# Designing a minibinder against a Bacillus AMP-binding protein

The target was an AMP-binding protein from the Bacillus subtilis group, possibly a single domain of it. Its site combined hydrophobic helix surfaces, strands offering backbone hydrogen bonds, and loops bearing charged residues.

Target sequence: NPNQPLSSLSLVTEPEKQTLLEAWKGKTLPVPTDKTVHQLFEETAQRHKNRPAVTYNGQSWTYGELNAKANRLARILIDCGISADERVGVLTKPSLEMAAAVLGVLKAGAAFVPIDPDYPDQRIDYILQDSGAKLLLKQEGISVPDSFSGDVILLDGNRTILSLP

Starting minibinder, 90 residues: MKIILLILFMVSNAYGLEFEPGQKISLEEIRKRLKEKKIDYVELSFETEEGTPVKPLNKIVKSDGSPLFLLMRVDENENAEILQVVRFSR

Co-folded model of the target and the binder:
């Protein structure tokens, strides 16, 4: 079922799920359940995988390409131990990779911390420290402040997560 | 019908650039204003059926100088309704 799968409910037991469903049926004005951006994207990618989904500077990735890249990144984040609502820094310039990074973090259930790589290192360090980011996603050629001690994942370049088909 | 997320960069150049949730405006006018302000952006689009509800982005951590995000619903005539505006350097 594409809307709010029951598995997205935390540690809800089967009797609790049935109770919640019955309460919803009893309401006279149930509010439709909104989809998150990444859920909506997943559904669109299943229907339109060969159509363009993200565009920057005349370059684009299709829904299928972007979905595969975002899913791969989400898996890597989970395998690195990122849990729900933990913070992941996104230190990228405008790019197709930035879209994959944002979607990947959301798919992993984490929160993203967007950071402009043109800031001085001291300011980037402050943002990382203040947000409590545990992991940083970056592009090739962008330096990471020496004081950051979390995991760093390179998104682009040869044979990296987002450069493979 | 589309949902479009614009990720805007260099928002310090955006003095006088205002968008509000609920605002109805053409996509052409949005792009014109961004071009006039020399604001670079990444456009992520999602083809949807008419009336598909979408949650606001809520898993984003505020940071000074972060990109501005515009989430909008765009019809077949490229008329947009702004759904959410996220600003980090206001």

Every structure and binding outcome described here was computed, and none was measured.

1. Binding-wise, the Ile7Leu variant was predicted to be essentially unchanged from the start. Both side chains rested against target Met98, suggesting that either hydrophobic shape suited this spot. The change was not kept.

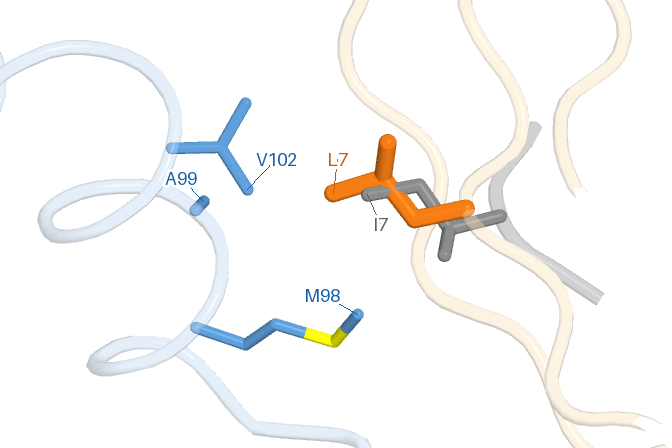
Ile7Leu near target Met98, Ala99 and Val102, with the old side chain gray, the new one orange and target residues blue. Dashes in these pictures mark polar contacts in a single prediction; only those that persist from model to model count as bonds in the text.

2. Against the starting design, Asp40Leu came out worse in predicted binding. The aspartate had touched target Pro94 and hydrogen-bonded to Tyr56, whereas leucine kept only Pro94. The binder's third strand also lost backbone bonds to target Ala53 and Thr55, so the polar contact may have helped align it.

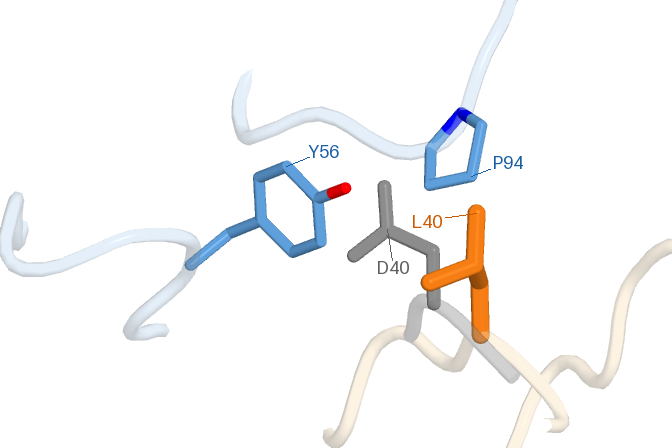
Asp40Leu beside target Tyr56 and Pro94.

3. The Phe46Asp + Glu47Val + Pro53Thr variant lost much of its predicted affinity, and it could not be placed reliably on the target. It put a charge where phenylalanine had covered target Val37, Leu40 and Phe41, and removed the acid that had paired with target Arg51. Either could have hurt, but the changes were not separated.

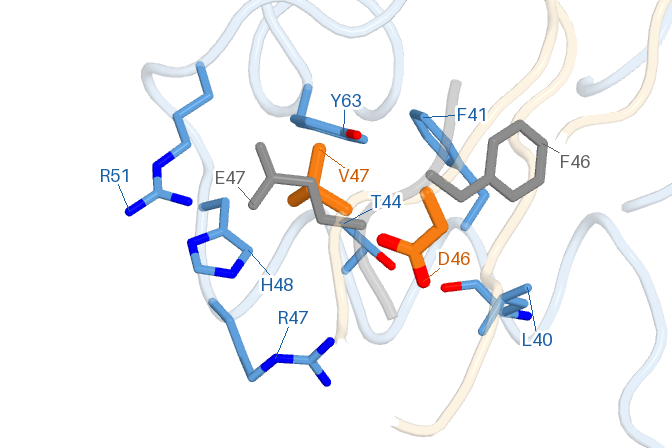
Phe46Asp + Glu47Val, overlaid on the earlier pose, near target Leu40, Phe41, Arg51 and Tyr63.

4. In this binder, Asp40Glu + Phe46Tyr + Ser63Asp sharply reduced modelled binding. Tyrosine kept the ring's contacts and added a hydrogen bond to the backbone of target Val37. However, the binder shifted, the longer glutamate only grazed target Tyr56, and binder position 63 let go of target Pro114 and Ile127. No single change could be blamed.

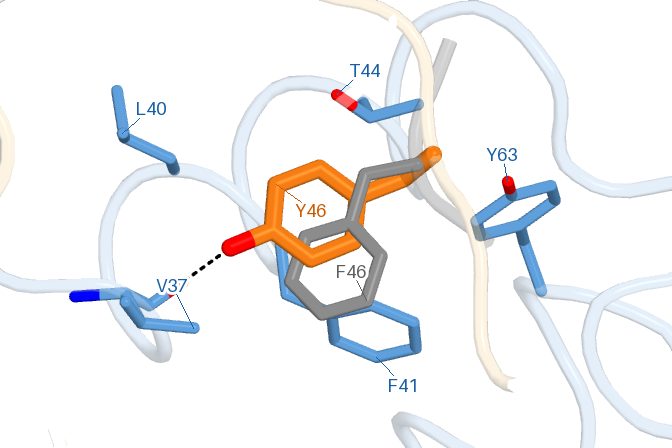
Phe46Tyr among target Val37, Leu40, Phe41, Thr44 and Tyr63.

5. My read on Leu57Ala + Val61Ile + Phe69Tyr was a probable loss in predicted affinity. In a shifted pose, alanine reached target Leu106, but isoleucine lacked valine's backbone bond to target Phe112, and tyrosine lacked phenylalanine's contact with target Pro114. A looser hold on that strand was a plausible cause.

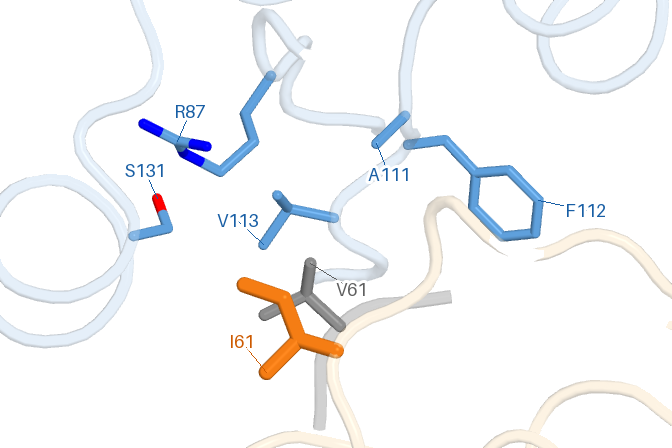
Val61Ile near target Arg87, Phe112, Val113 and Ser131.

6. In predicted binding, the Phe9Arg variant was about level with the start. Arginine gave up the ring's contacts with target Lys93 and Met98 but formed salt bridges to Asp116 and Asp118. Charge pairing may have offset the lost packing.

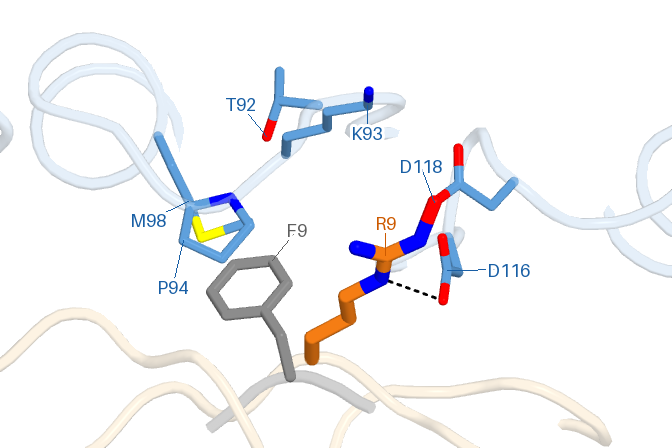
Phe9Arg with target Pro94, Met98, Asp116 and Asp118.

7. Compared with the start, Thr52His + Val54Tyr + Leu57Met was predicted to bind far worse. Tyrosine met target Leu40 and methionine reached target Val37, Leu106 and Phe112, while histidine found no lasting partner. The pose moved, and binder Ile60 left target Pro114. The combined bulk may have displaced the loop, though the contacts hardly explained so large a drop.

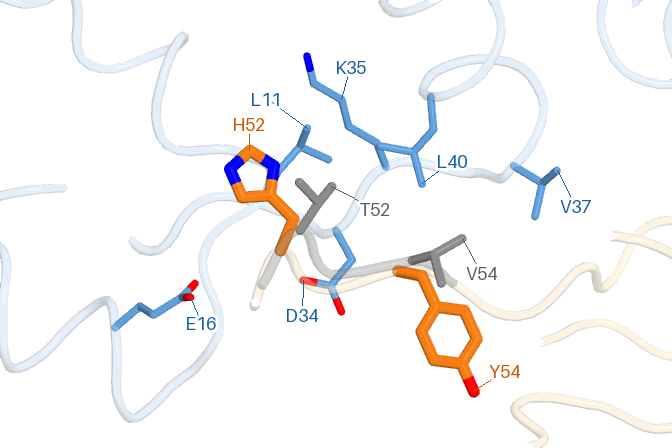
Thr52His + Val54Tyr near target Asp34, Lys35, Val37 and Leu40.

8. The Phe46Lys variant lost a great deal of computed affinity, leaving no dependable bound structure. The ring had lain against target Val37, Leu40 and Phe41. Burying a charge there would strip away its water without supplying a partner, an explanation that also fitted the earlier variant containing Phe46Asp.

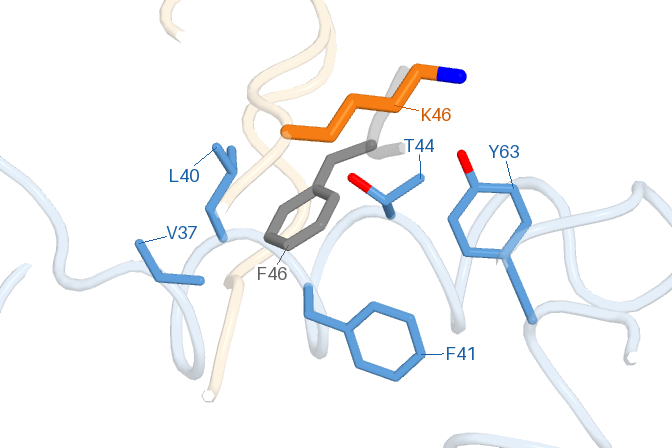
Phe46Lys, overlaid on the earlier pose, among target Val37, Leu40 and Phe41.

9. In this binder, Val54Phe + Lys59Asn + Val61Asn did not appreciably alter predicted binding. Lysine's salt bridge to target Asp85 disappeared, as did the backbone bonds from binder positions 59 and 61 to target Phe112. The new phenylalanine settled against target Val37 and Leu40. Either it compensated or the lost bonds had contributed little.

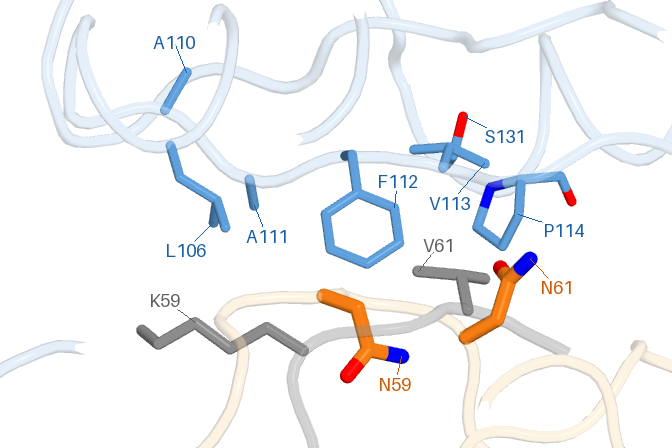
Lys59Asn + Val61Asn beside target Ala111, Phe112 and Val113.

10. I read Glu43Ile + Gly65Lys + Phe88Leu as a large expected loss in affinity. The binder's placement became uncertain. Its Glu43 and Gly65 had bonded through their backbones to target Thr55 and Tyr119, while its Phe88 had made no lasting contact. Glycine permits turns that lysine disfavors, which offered one possible but untested explanation.

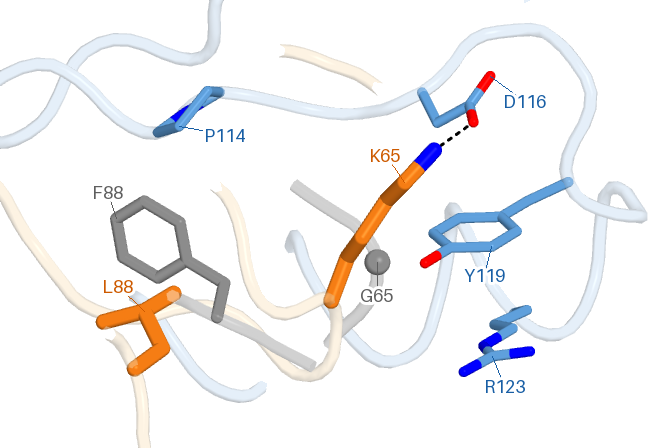
Gly65Lys + Phe88Leu near target Pro114, Asp116, Tyr119 and Arg123.

11. Binding-wise, the Phe69Tyr variant was predicted to be impaired. As in variant 5, the ring kept target Phe112 but lost Pro114, and here that change alone was enough to do harm. The added hydroxyl probably suited this nonpolar patch poorly.

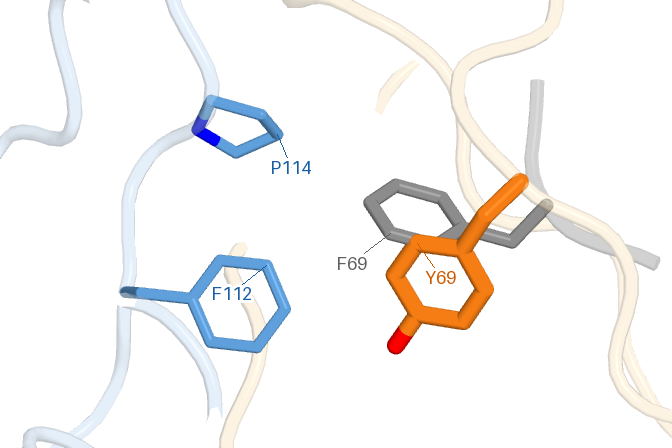
Phe69Tyr beside target Phe112 and Pro114.

12. Against the best design so far, still the start, Phe9Asn + Lys55Arg + Asp64Arg was roughly equivalent in modelled binding. Binder Arg55 gained a salt bridge to target Asp34, while position 64 lost one to target Arg123. Asparagine retained only target Pro94 of the ring's partners. Gains and losses may have cancelled.

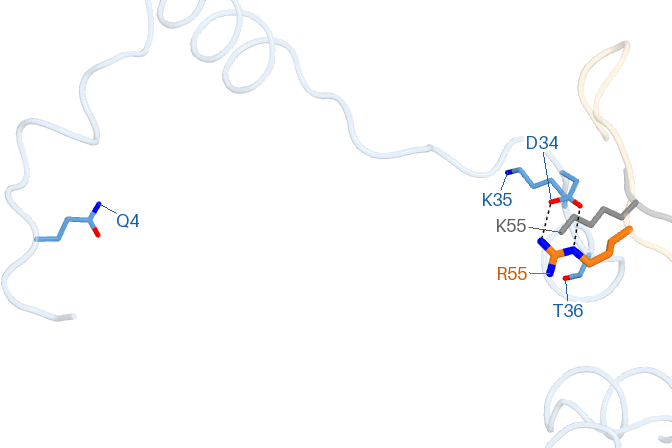
Lys55Arg near target Asp34, Lys35 and Thr36.

13. The Pro53Lys variant gained predicted affinity and became the best design so far. Like proline, lysine touched target Asp34 and made a backbone bond with target Lys35, so the contacts did not explain the gain. Removing proline's rigid ring may have let the loop sit more comfortably.

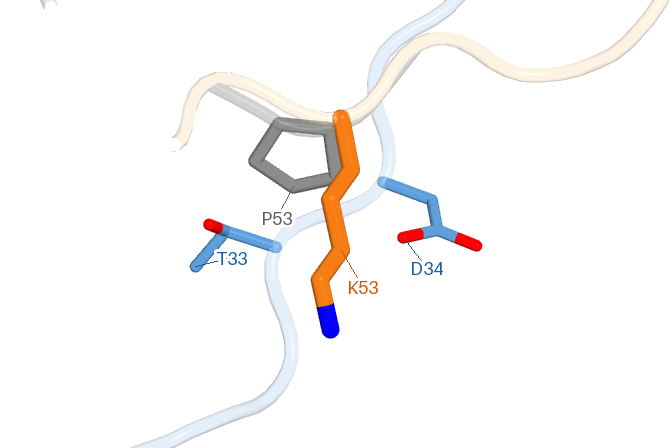
Pro53Lys beside target Thr33 and Asp34.

14. In the binder now carrying Lys53, Leu44Arg greatly reduced predicted binding, and no trustworthy pose emerged. Leucine had nestled against target Val54 and Leu103, a hydrophobic setting that probably could not accept a long, charged side chain.

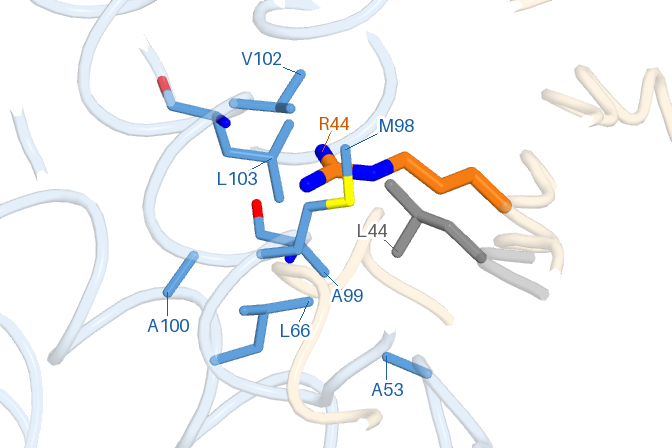
Leu44Arg, overlaid on the earlier pose, near target Ala53, Leu66 and Leu103.

15. My read on Lys59Val + Ser63Ile + Arg90Trp was probably no real difference in computed affinity. Valine exchanged lysine's polar bonds, including the bridge to target Asp85, for packing against target Phe112 and Pro114. Isoleucine reached target Arg123, Tyr126 and Ile127, while tryptophan stayed unengaged. The pose shifted and binder Ile60 lost its contacts, perhaps offsetting the additions. The changes were dropped.

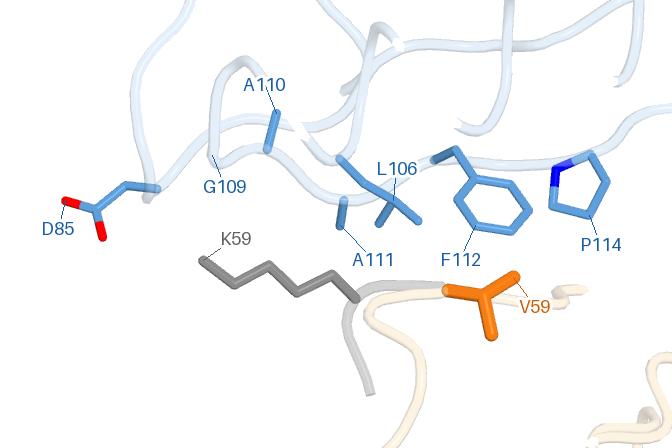
Lys59Val with target Asp85, Phe112 and Pro114.

16. Against the best design so far, Ser45Thr + Lys53Phe + Leu68Ala was predicted to bind better, and all three changes were carried forward. Phenylalanine kept lysine's contacts and added a backbone bond with target Thr33. Alanine touched target Pro114, which leucine had not steadily done. Threonine retained the backbone bond to target Tyr63 but lost serine's side-chain bond. Elsewhere, binder Glu47 gained a salt bridge to target Arg47 and a hydrogen bond to target His48. The credit belonged to the set.

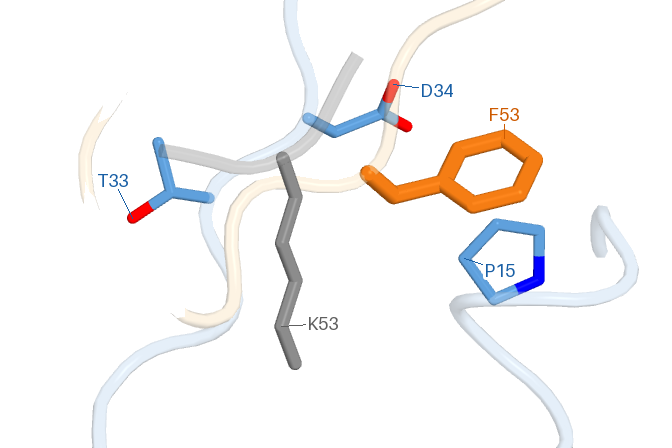
Lys53Phe near target Pro15, Thr33 and Asp34.

17. The Met10Ala + Leu57Val + Lys59Asn variant of this updated binder lost predicted affinity. Alanine could not reproduce methionine's packing against target Val90, Met98 and Pro114. Valine kept leucine's partners and added target Leu106, while asparagine gave up the bridge to target Asp85. Since variants 9 and 15 had tolerated replacing binder Lys59, losing methionine was the likelier cause, though unproven.

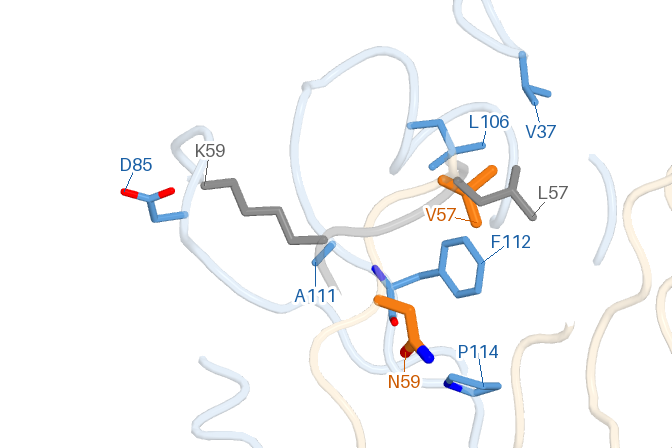
Leu57Val + Lys59Asn near target Val37, Asp85, Leu106 and Phe112.

18. In this binder, Ser12Phe + Phe88Arg + Arg90Lys left expected binding about the same and was not kept. Position 12 traded hydrogen bonds to target Asp116 for packing against target Lys93 and Pro94, apparently an even exchange. The new arginine still touched target Pro114 and Asp116, and the lysine only brushed target Arg123.

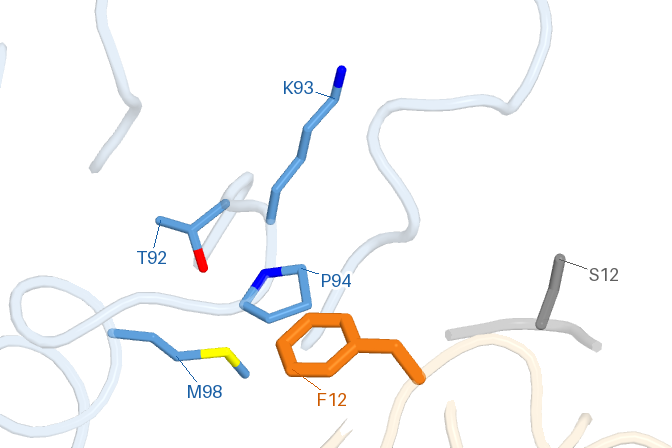
Ser12Phe near target Lys93, Pro94 and Met98, with the old binder overlaid on the new pose.

The best design overall was variant 16, which differed from the start by Ser45Thr + Pro53Phe + Leu68Ala. It was predicted to bind far better than the start, with a confidently modelled interface.

Final sequence: MKIILLILFMVSNAYGLEFEPGQKISLEEIRKRLKEKKIDYVELTFETEEGTFVKPLNKIVKSDGSPAFLLMRVDENENAEILQVVRFSR

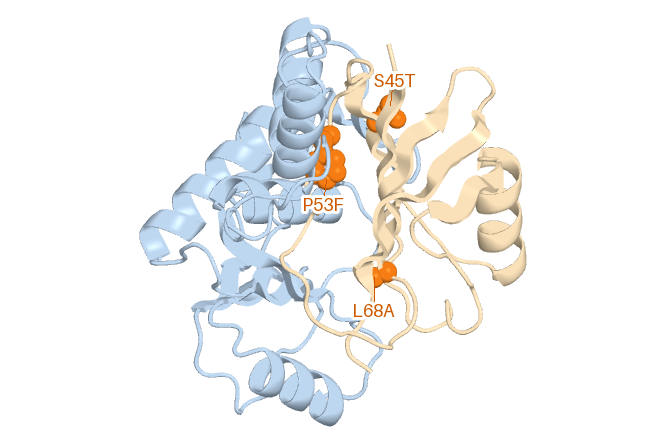
The final complex, with the target pale blue, the binder pale orange and side chains that differ from the start as orange spheres.

For this target, the predictions favored a hydrophobic center: binder Leu44 against target Phe41, Leu66 and Leu103, binder Phe46 against target Val37, Leu40 and Phe41, and binder Phe69 against target Val102, Phe112 and Pro114. A long nonpolar residue at binder position 10, reaching target Met98, probably helped too.

Around that center, they favored binder Asp40 hydrogen-bonded to target Tyr56, and lysine or phenylalanine in place of proline at binder position 53, whose backbone paired with the target loop at Lys35. Binder Glu47 complemented target Arg47 and His48, although it was never tested alone. Binder positions 7 and 9 tolerated the substitutions tried. The predictions argued against charges at binder positions 44 and 46, leucine at 40, tyrosine at 69, and enlarging 52, 54 and 57 together.